A phenylalanine on a loop is the landmark of this site on the polymerase nucleotidyl transferase domain-containing protein from an unclassified Treponema. A proline and a tryptophan follow it, and a glutamate-rich helix precedes it.

Target: MTVGGFSEDRWRDIALTVRSVAPVDRIVVFGSRAKGNFREGSDVDLAVEGSAWTLADAEHAKELLEERFFPWSFDVVLPFATANGALSEHIERVGFEIAS

Starting binder: DEERLQALVRYMDASGMAPFVLDELKDNVGAPDEVLYRRYVASARRRGVRERFIASFLDFRRALRLFRANKDRLVELIRAYMAQ

Here is the predicted structure of the unmutated complex.
């Protein structure tokens, strides 16, 4: 069974990779894979919530994910820590949470 | 992992690796990574692949690692993809 084009096992491995960088409260998949209009090679858009996360952590997570899950590309964003209400609202509306 | 191999085939098509696999790599997997990369780049350029689509050495090595682990299946998938 897949959600957003990946098995639960693959989402779990993705979540474990993200959690290896810094403590995570939750991870939300958004973008095409959350909306259902993705292709097999579509990027993976991840919103990470964790008070200790920095932009450097997000870039590090992206690098680890791209090494481990080549050829898929990842974008890792931290929208919940900023006052960017439009992006946060979009993610809350269309996203789905993944568990490690 | 069929899904990952399918995604890799699309990547190999876009980067010009797919014809290189069929013409050279499948018969020469034991050659050093740098030698294979130089041959791949030359092959892509001869076929008119634009520079921005040619894989970096790092990404080529990532693709090569998957290819070495899944050689027969990937050759089969590439042939099927290119026959469409």
């Amino acid at each position: 069974m897949t959600v957003g084009g990946f098995s639960e096992d693959r989402w779990r491995d993705i979540a474990l990779t993200v959690r290896s960088v810094a403590p995570v409260d939750r991870i939300v998949v958004f973008g095409s894979r959350a909306k259902g209009n993705f292709r097999e090679g579509s990027d993976v858009d991840l919103a990470v919530e964790g008070s200790a996360w920095t932009l450097a952590d997000a870039e590090h997570a992206k690098e680890l994910l791209e090494e481990r899950f080549f050829p898929w590309s990842f974008d890792v964003v931290l929208p919940f820590a900023t006052a960017n209400g439009a992006l946060s609202e979009h993610i809350e509306r269309v996203g789905f949470e993944i568990a490690s | 992992d069929e899904e990952r191999l399918q995604a890799l085939v699309r990547y190999m098509d876009a980067s010009g690796m797919a014809p290189f696999v069929l013409d050279e790599l499948k018969d020469n997997v034991g050659a050093p990574d740098e030698v294979l990369y130089r041959r791949y780049v030359a092959s892509a350029r001869r076929r008119g692949v634009r520079e921005r689509f040619i894989a970096s050495f790092l990404d080529f090595r990532r693709a090569l690692r998957l290819f070495r682990a899944n050689k027969d299946r990937l050759v089969e998938l590439i042939r099927a993809y290119m026959a469409q």

All structures and binding outcomes here are computational estimates, and none has been measured. The 84-residue minibinder meets the target's F70, P71 and W72 with helix 1, and F70 and E67 with helix 4. Each mutant is made from, and compared with, the best design so far, called the reference.

## Mutant 1: R4Q

R4Q, in binder helix 1, improves predicted binding. The arginine hydrogen-bonds to the backbone of target R68 and F70 and packs against F69 and W72. Glutamine keeps all of this except the F69 contact. Its amide may suit the spot because it serves the same backbone groups without bringing a positive charge near the target's arginines. R4Q is carried forward.

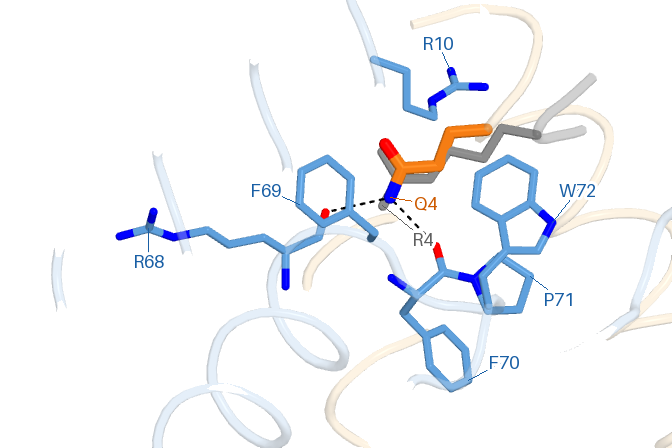
R4Q beside target R68, F69, F70 and W72, with the old side chain gray, the new one orange and target residues blue. Throughout, dashed lines are the polar contacts of just the one model drawn; some don't hold up in repeat predictions, and the text doesn't count them.

## Mutant 2: D1P and L66A

With D1P at the binder's N-terminus and L66A in helix 4, the design ranks far lower. In the reference, D1 forms a salt bridge with target R10, and L66 rests against target F70. The mutant cannot be placed reliably on the target, so its contacts are unknown. Losing the charge, the hydrophobic bulk or both could be responsible.

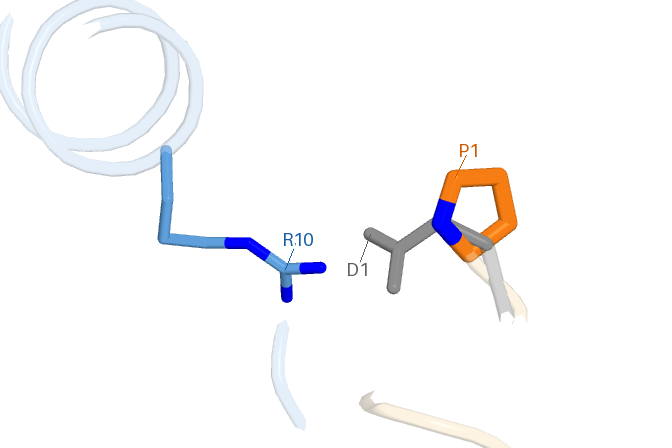
D1P shown with target R10.

## Mutant 3: Y11W and L58K

Combining Y11W in helix 1 with L58K in helix 4 increases predicted affinity. Tryptophan lies against target F70 and P71, as tyrosine did, but offers a broader ring. L58 had no consistent partner, whereas lysine pairs with target E63, and binder R62 now reaches E63 too. Both packing and charge pairing could contribute. The pair joins the reference.

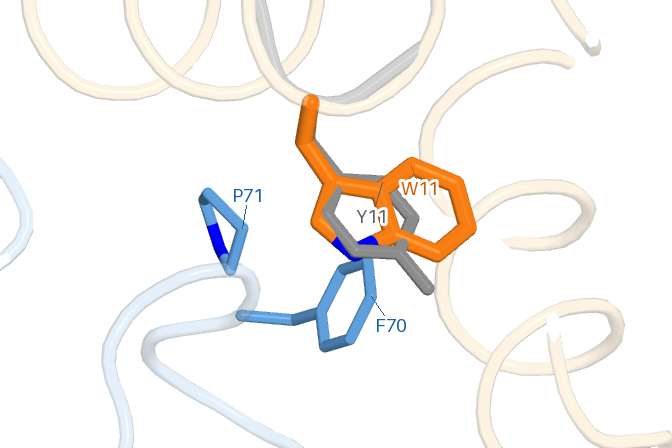
Y11W next to target F70 and P71.

## Mutant 4: L8A and A63V

L8A in helix 1 and A63V in helix 4 together rank much worse. Binder L8 packs against target F70 in the reference, but alanine only grazes F70 and P71. Valine keeps A63's contact with F70. Binder L66 loses F70, and R65 loses a hydrogen bond to the target's E67 backbone. Removing bulk on one side of the ring and adding it on another may disturb the fit.

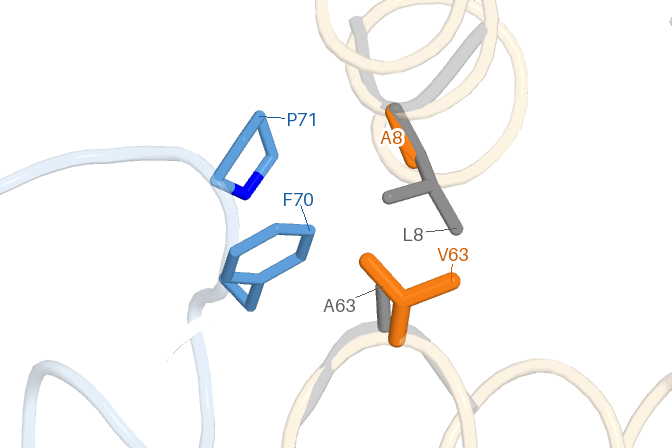
L8A and A63V around target F70 and P71.

## Mutant 5: R62W

R62W, in helix 4, is expected to make a far weaker binder. The arginine forms salt bridges with target E63, E66 and E67 while packing against E66 and F70. Tryptophan touches E66, E67 and F70 but has no charge to offer, and binder R65 also loses its salt bridge to E67. Packing alone appears to be a poor substitute on this acidic surface.

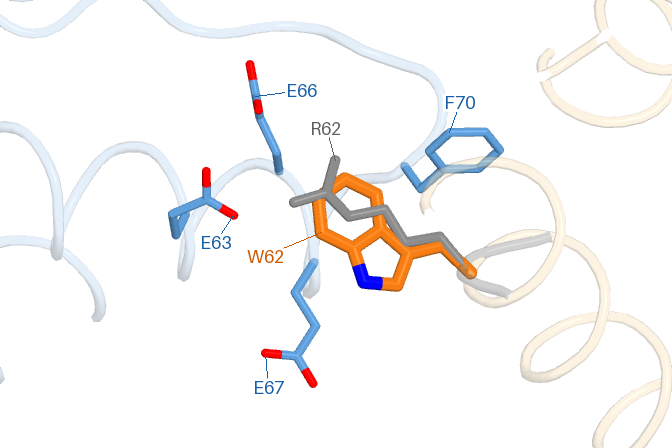
R62W with target E63, E66, E67 and F70.

## Mutant 6: W11R and K58L

Predicted binding is sharply reduced by W11R with K58L. The mutations remove the aromatic ring that covers target F70 and P71 and the lysine that pairs with E63. No dependable binding arrangement emerges. Earlier designs dock with L58, which casts suspicion on the charged arginine at a hydrophobic patch, though W11R is not tested alone.

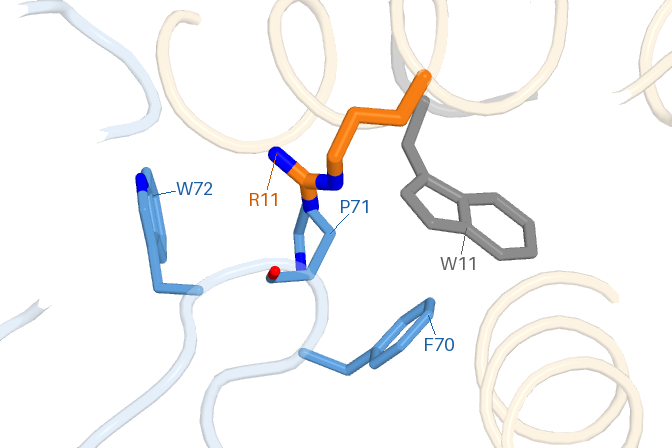
W11R, overlaid on the earlier design's pose, near target F70, P71 and W72.

## Mutant 7: D59N and R62K

The helix 4 pair D59N and R62K ranks lower. Asparagine touches target F70 just as aspartate did. Lysine packs against E66, E67 and F70 but, despite its charge, makes none of the arginine's salt bridges. Arginine's longer reach and broad guanidinium group may be what spans these carboxylates, although D59N could share in the loss.

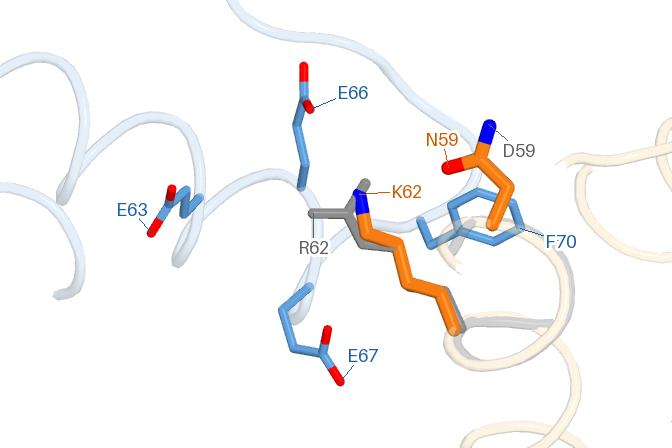
R62K and D59N facing target E63, E66, E67 and F70.

## Mutant 8: L8I and L66H

L8I with L66H ranks better. Both leucines pack against target F70, and both replacements do the same. Histidine also hydrogen-bonds to the target's E67 backbone, while binder R65 gives up its bond to that backbone and D59 leaves F70. A ring that can both pack and hydrogen-bond plausibly suits this edge of the site, but isoleucine's shape may help as well. Both mutations are kept.

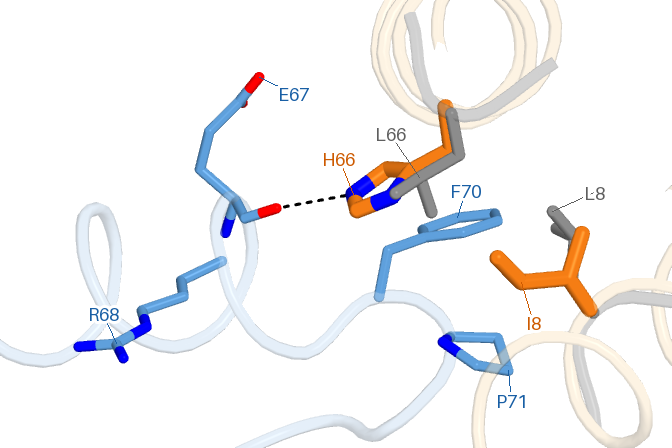
L66H and L8I with target E67, R68, F70 and P71.

## Mutant 9: I8F

Predicted affinity decreases with I8F. Phenylalanine still packs against target F70, and there are even added contacts, from binder Q4 to F69 and from D59 to F70. The contacts do not explain the decline, though the larger ring may fit less comfortably between the binder and F70.

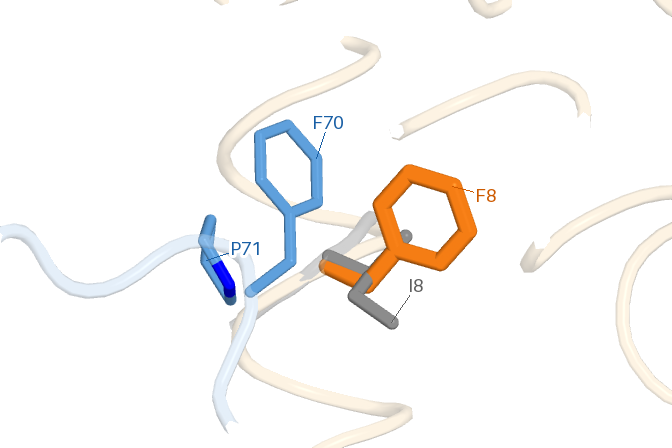
I8F beside target F70 and P71.

## Mutant 10: R65P

R65P, in helix 4, ranks worse. The arginine packs against target E67 and forms a salt bridge with it, while proline makes no lasting contact. Binder K58 also loses its salt bridge to E63, and R62 those to E63 and E67. Proline lacks the backbone NH that a helix uses, so local distortion could explain these wider losses.

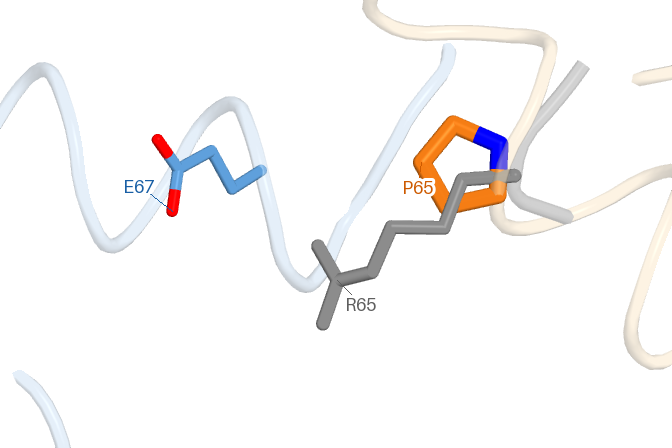
R65P shown with target E67.

## Mutant 11: I8L and W11F

The helix 1 mutations I8L and W11F give a weaker predicted binder. Leucine keeps the contact with target F70, and phenylalanine those with F70 and P71. Binder H66 slips off F70, while D59 gains it and Q4 gains F69. The smaller ring or the altered branching may change how F70 is seated, but their effects cannot be separated.

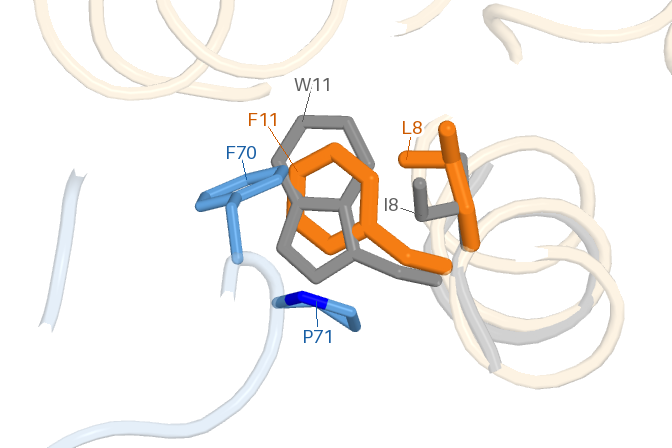
W11F and I8L against target F70 and P71.

## Mutant 12: Q4N

Q4N greatly reduces predicted binding. Asparagine retains the hydrogen bond to the target's F70 backbone but loses the one to R68, along with the packing against W72. It carries the same amide as glutamine on a chain one methylene shorter, so reach seems important here.

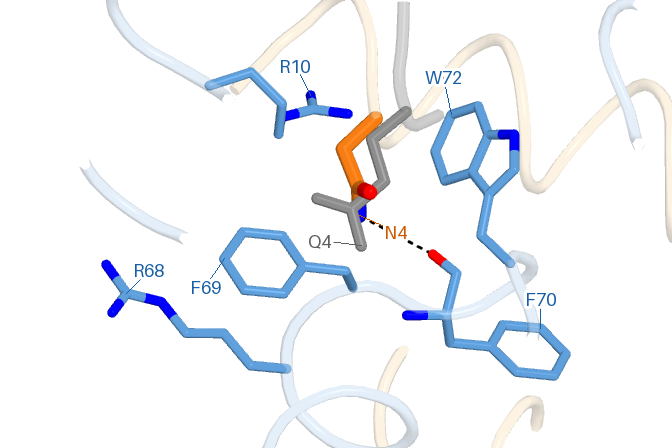
Q4N near target R68, F69, F70 and W72.

## Mutant 13: E3D and Y37F

With E3D in helix 1 and Y37F in helix 3, predicted binding is essentially unchanged. Binder E3 forms a salt bridge with target R10, whereas the shorter aspartate only brushes R10 and W72. Neither aromatic residue at position 37 engages the target consistently. The salt bridge looks dispensable, perhaps because binder D1 also pairs with R10. Neither mutation is adopted.

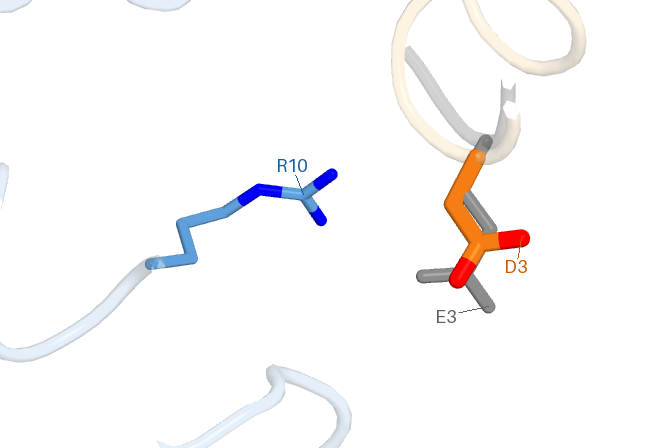
E3D beside target R10.

## Mutant 14: E3D and H66L

Paired with H66L, E3D yields a design that ranks lower. Aspartate again makes only glancing contact with target R10 and W72. Leucine packs against F70 but cannot form histidine's hydrogen bond to the E67 backbone. Binder R65 takes up a bond there, D59 returns to F70, and I8 loses it. Since E3D appears tolerated in mutant 13, H66L is the likelier cause.

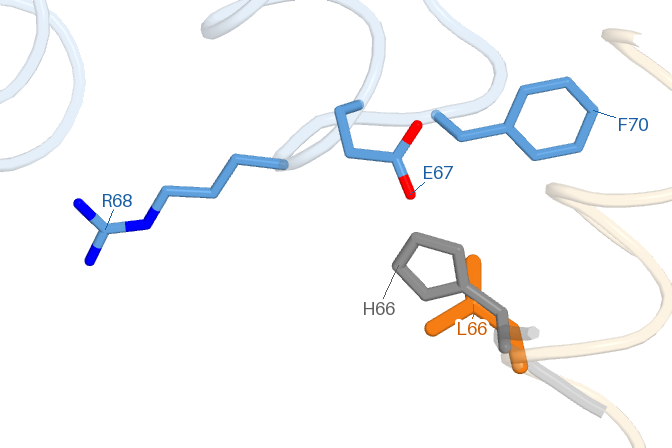
H66L with target E67, R68 and F70.

## Mutant 15: R10N and H66L

Predicted affinity falls when R10N, in helix 1, accompanies H66L. The binder's R10 packs against target E40 and forms a salt bridge with it, but the short, neutral asparagine hardly reaches it. Leucine again keeps F70 without the E67 backbone bond, and binder D59 gains contact with F70. Because H66L is present, the cost of R10N itself is unclear.

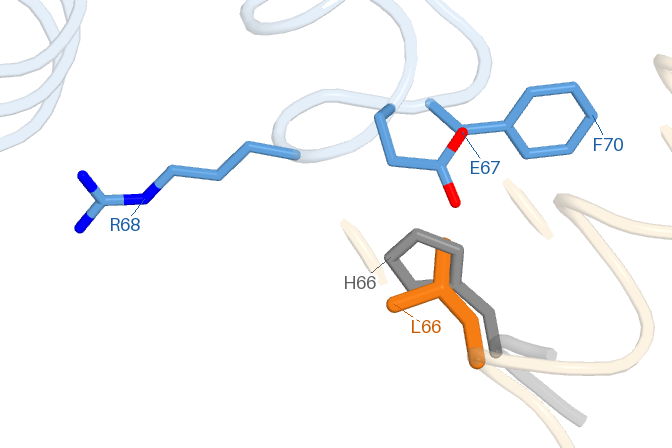
H66L near target E67, R68 and F70.

## Mutant 16: Y37F

Y37F alone ranks about level with the reference and is not kept. This helix 3 position has no stable contact with the target before or after the mutation, so the tyrosine hydroxyl seems to matter little to the interface.

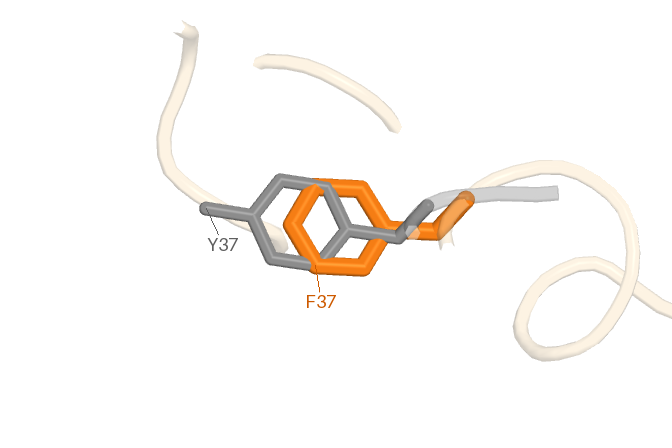
Y37F, with no target residue close enough to draw.

## Mutant 17: Q4V and H66K

Q4V with H66K is expected to be a much weaker binder. Valine still touches target W72 but cannot hydrogen-bond to the R68 and F70 backbone. Lysine packs against F70 without histidine's bond to the E67 backbone. Binder I8 gains a contact with P71, which apparently does little to offset these losses.

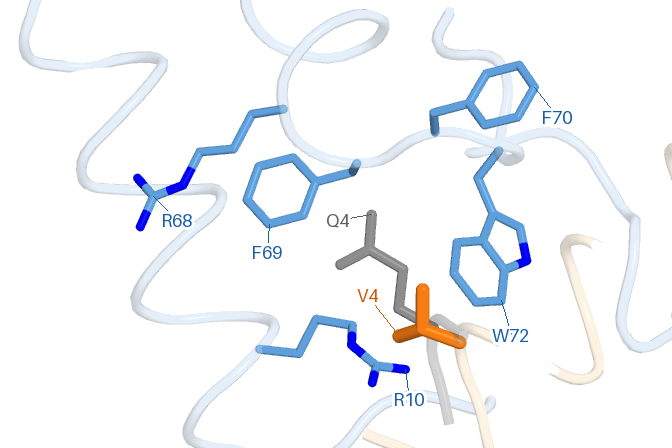
Q4V beside target R68, F69, F70 and W72.

## The resulting design

Mutant 8 is the best overall, carrying R4Q, L8I, Y11W, L58K and L66H. It ranks far higher than the starting binder, and its interface is predicted with confidence.

Final binder: DEEQLQAIVRWMDASGMAPFVLDELKDNVGAPDEVLYRRYVASARRRGVRERFIASFKDFRRALRHFRANKDRLVELIRAYMAQ

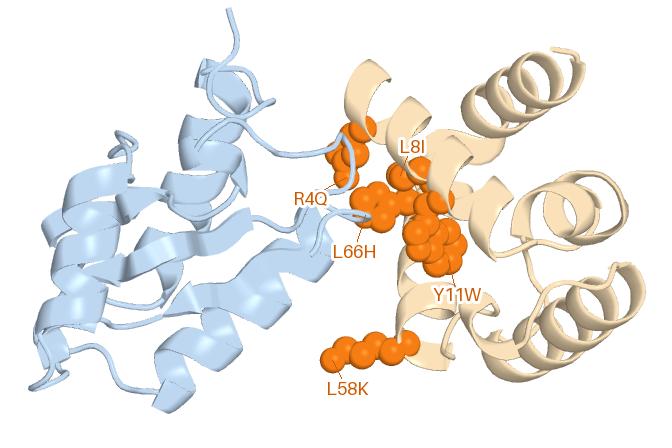
The final complex, with the target pale blue, the binder pale orange and side chains that differ from the start as orange spheres.

## What this target wants

The predictions favor close packing around target F70 and P71. The best design supplies it with binder I8 and W11, alongside the small A7 and A63, although the gains at positions 8 and 11 come only in paired mutations.

They also favor hydrogen bonds to the target's backbone. Glutamine at binder position 4 reaches R68 and F70 while packing against W72, and histidine at 66 reaches E67 while touching F70.

Opposite target E63, E66 and E67, the models prefer a positive face on helix 4, with R62 at its center and K58 and R65 on either side. At the margins, binder D1 and E3 pair with target R10, and binder R10 with target E40. The E3 salt bridge appears optional.

On these predictions, the clearest things to avoid are a shorter side chain at position 4, phenylalanine at 8, tryptophan at 62 and proline at 65. Paired mutations also argue, less directly, against alanine at 8, arginine at 11, lysine at 62 and replacing H66.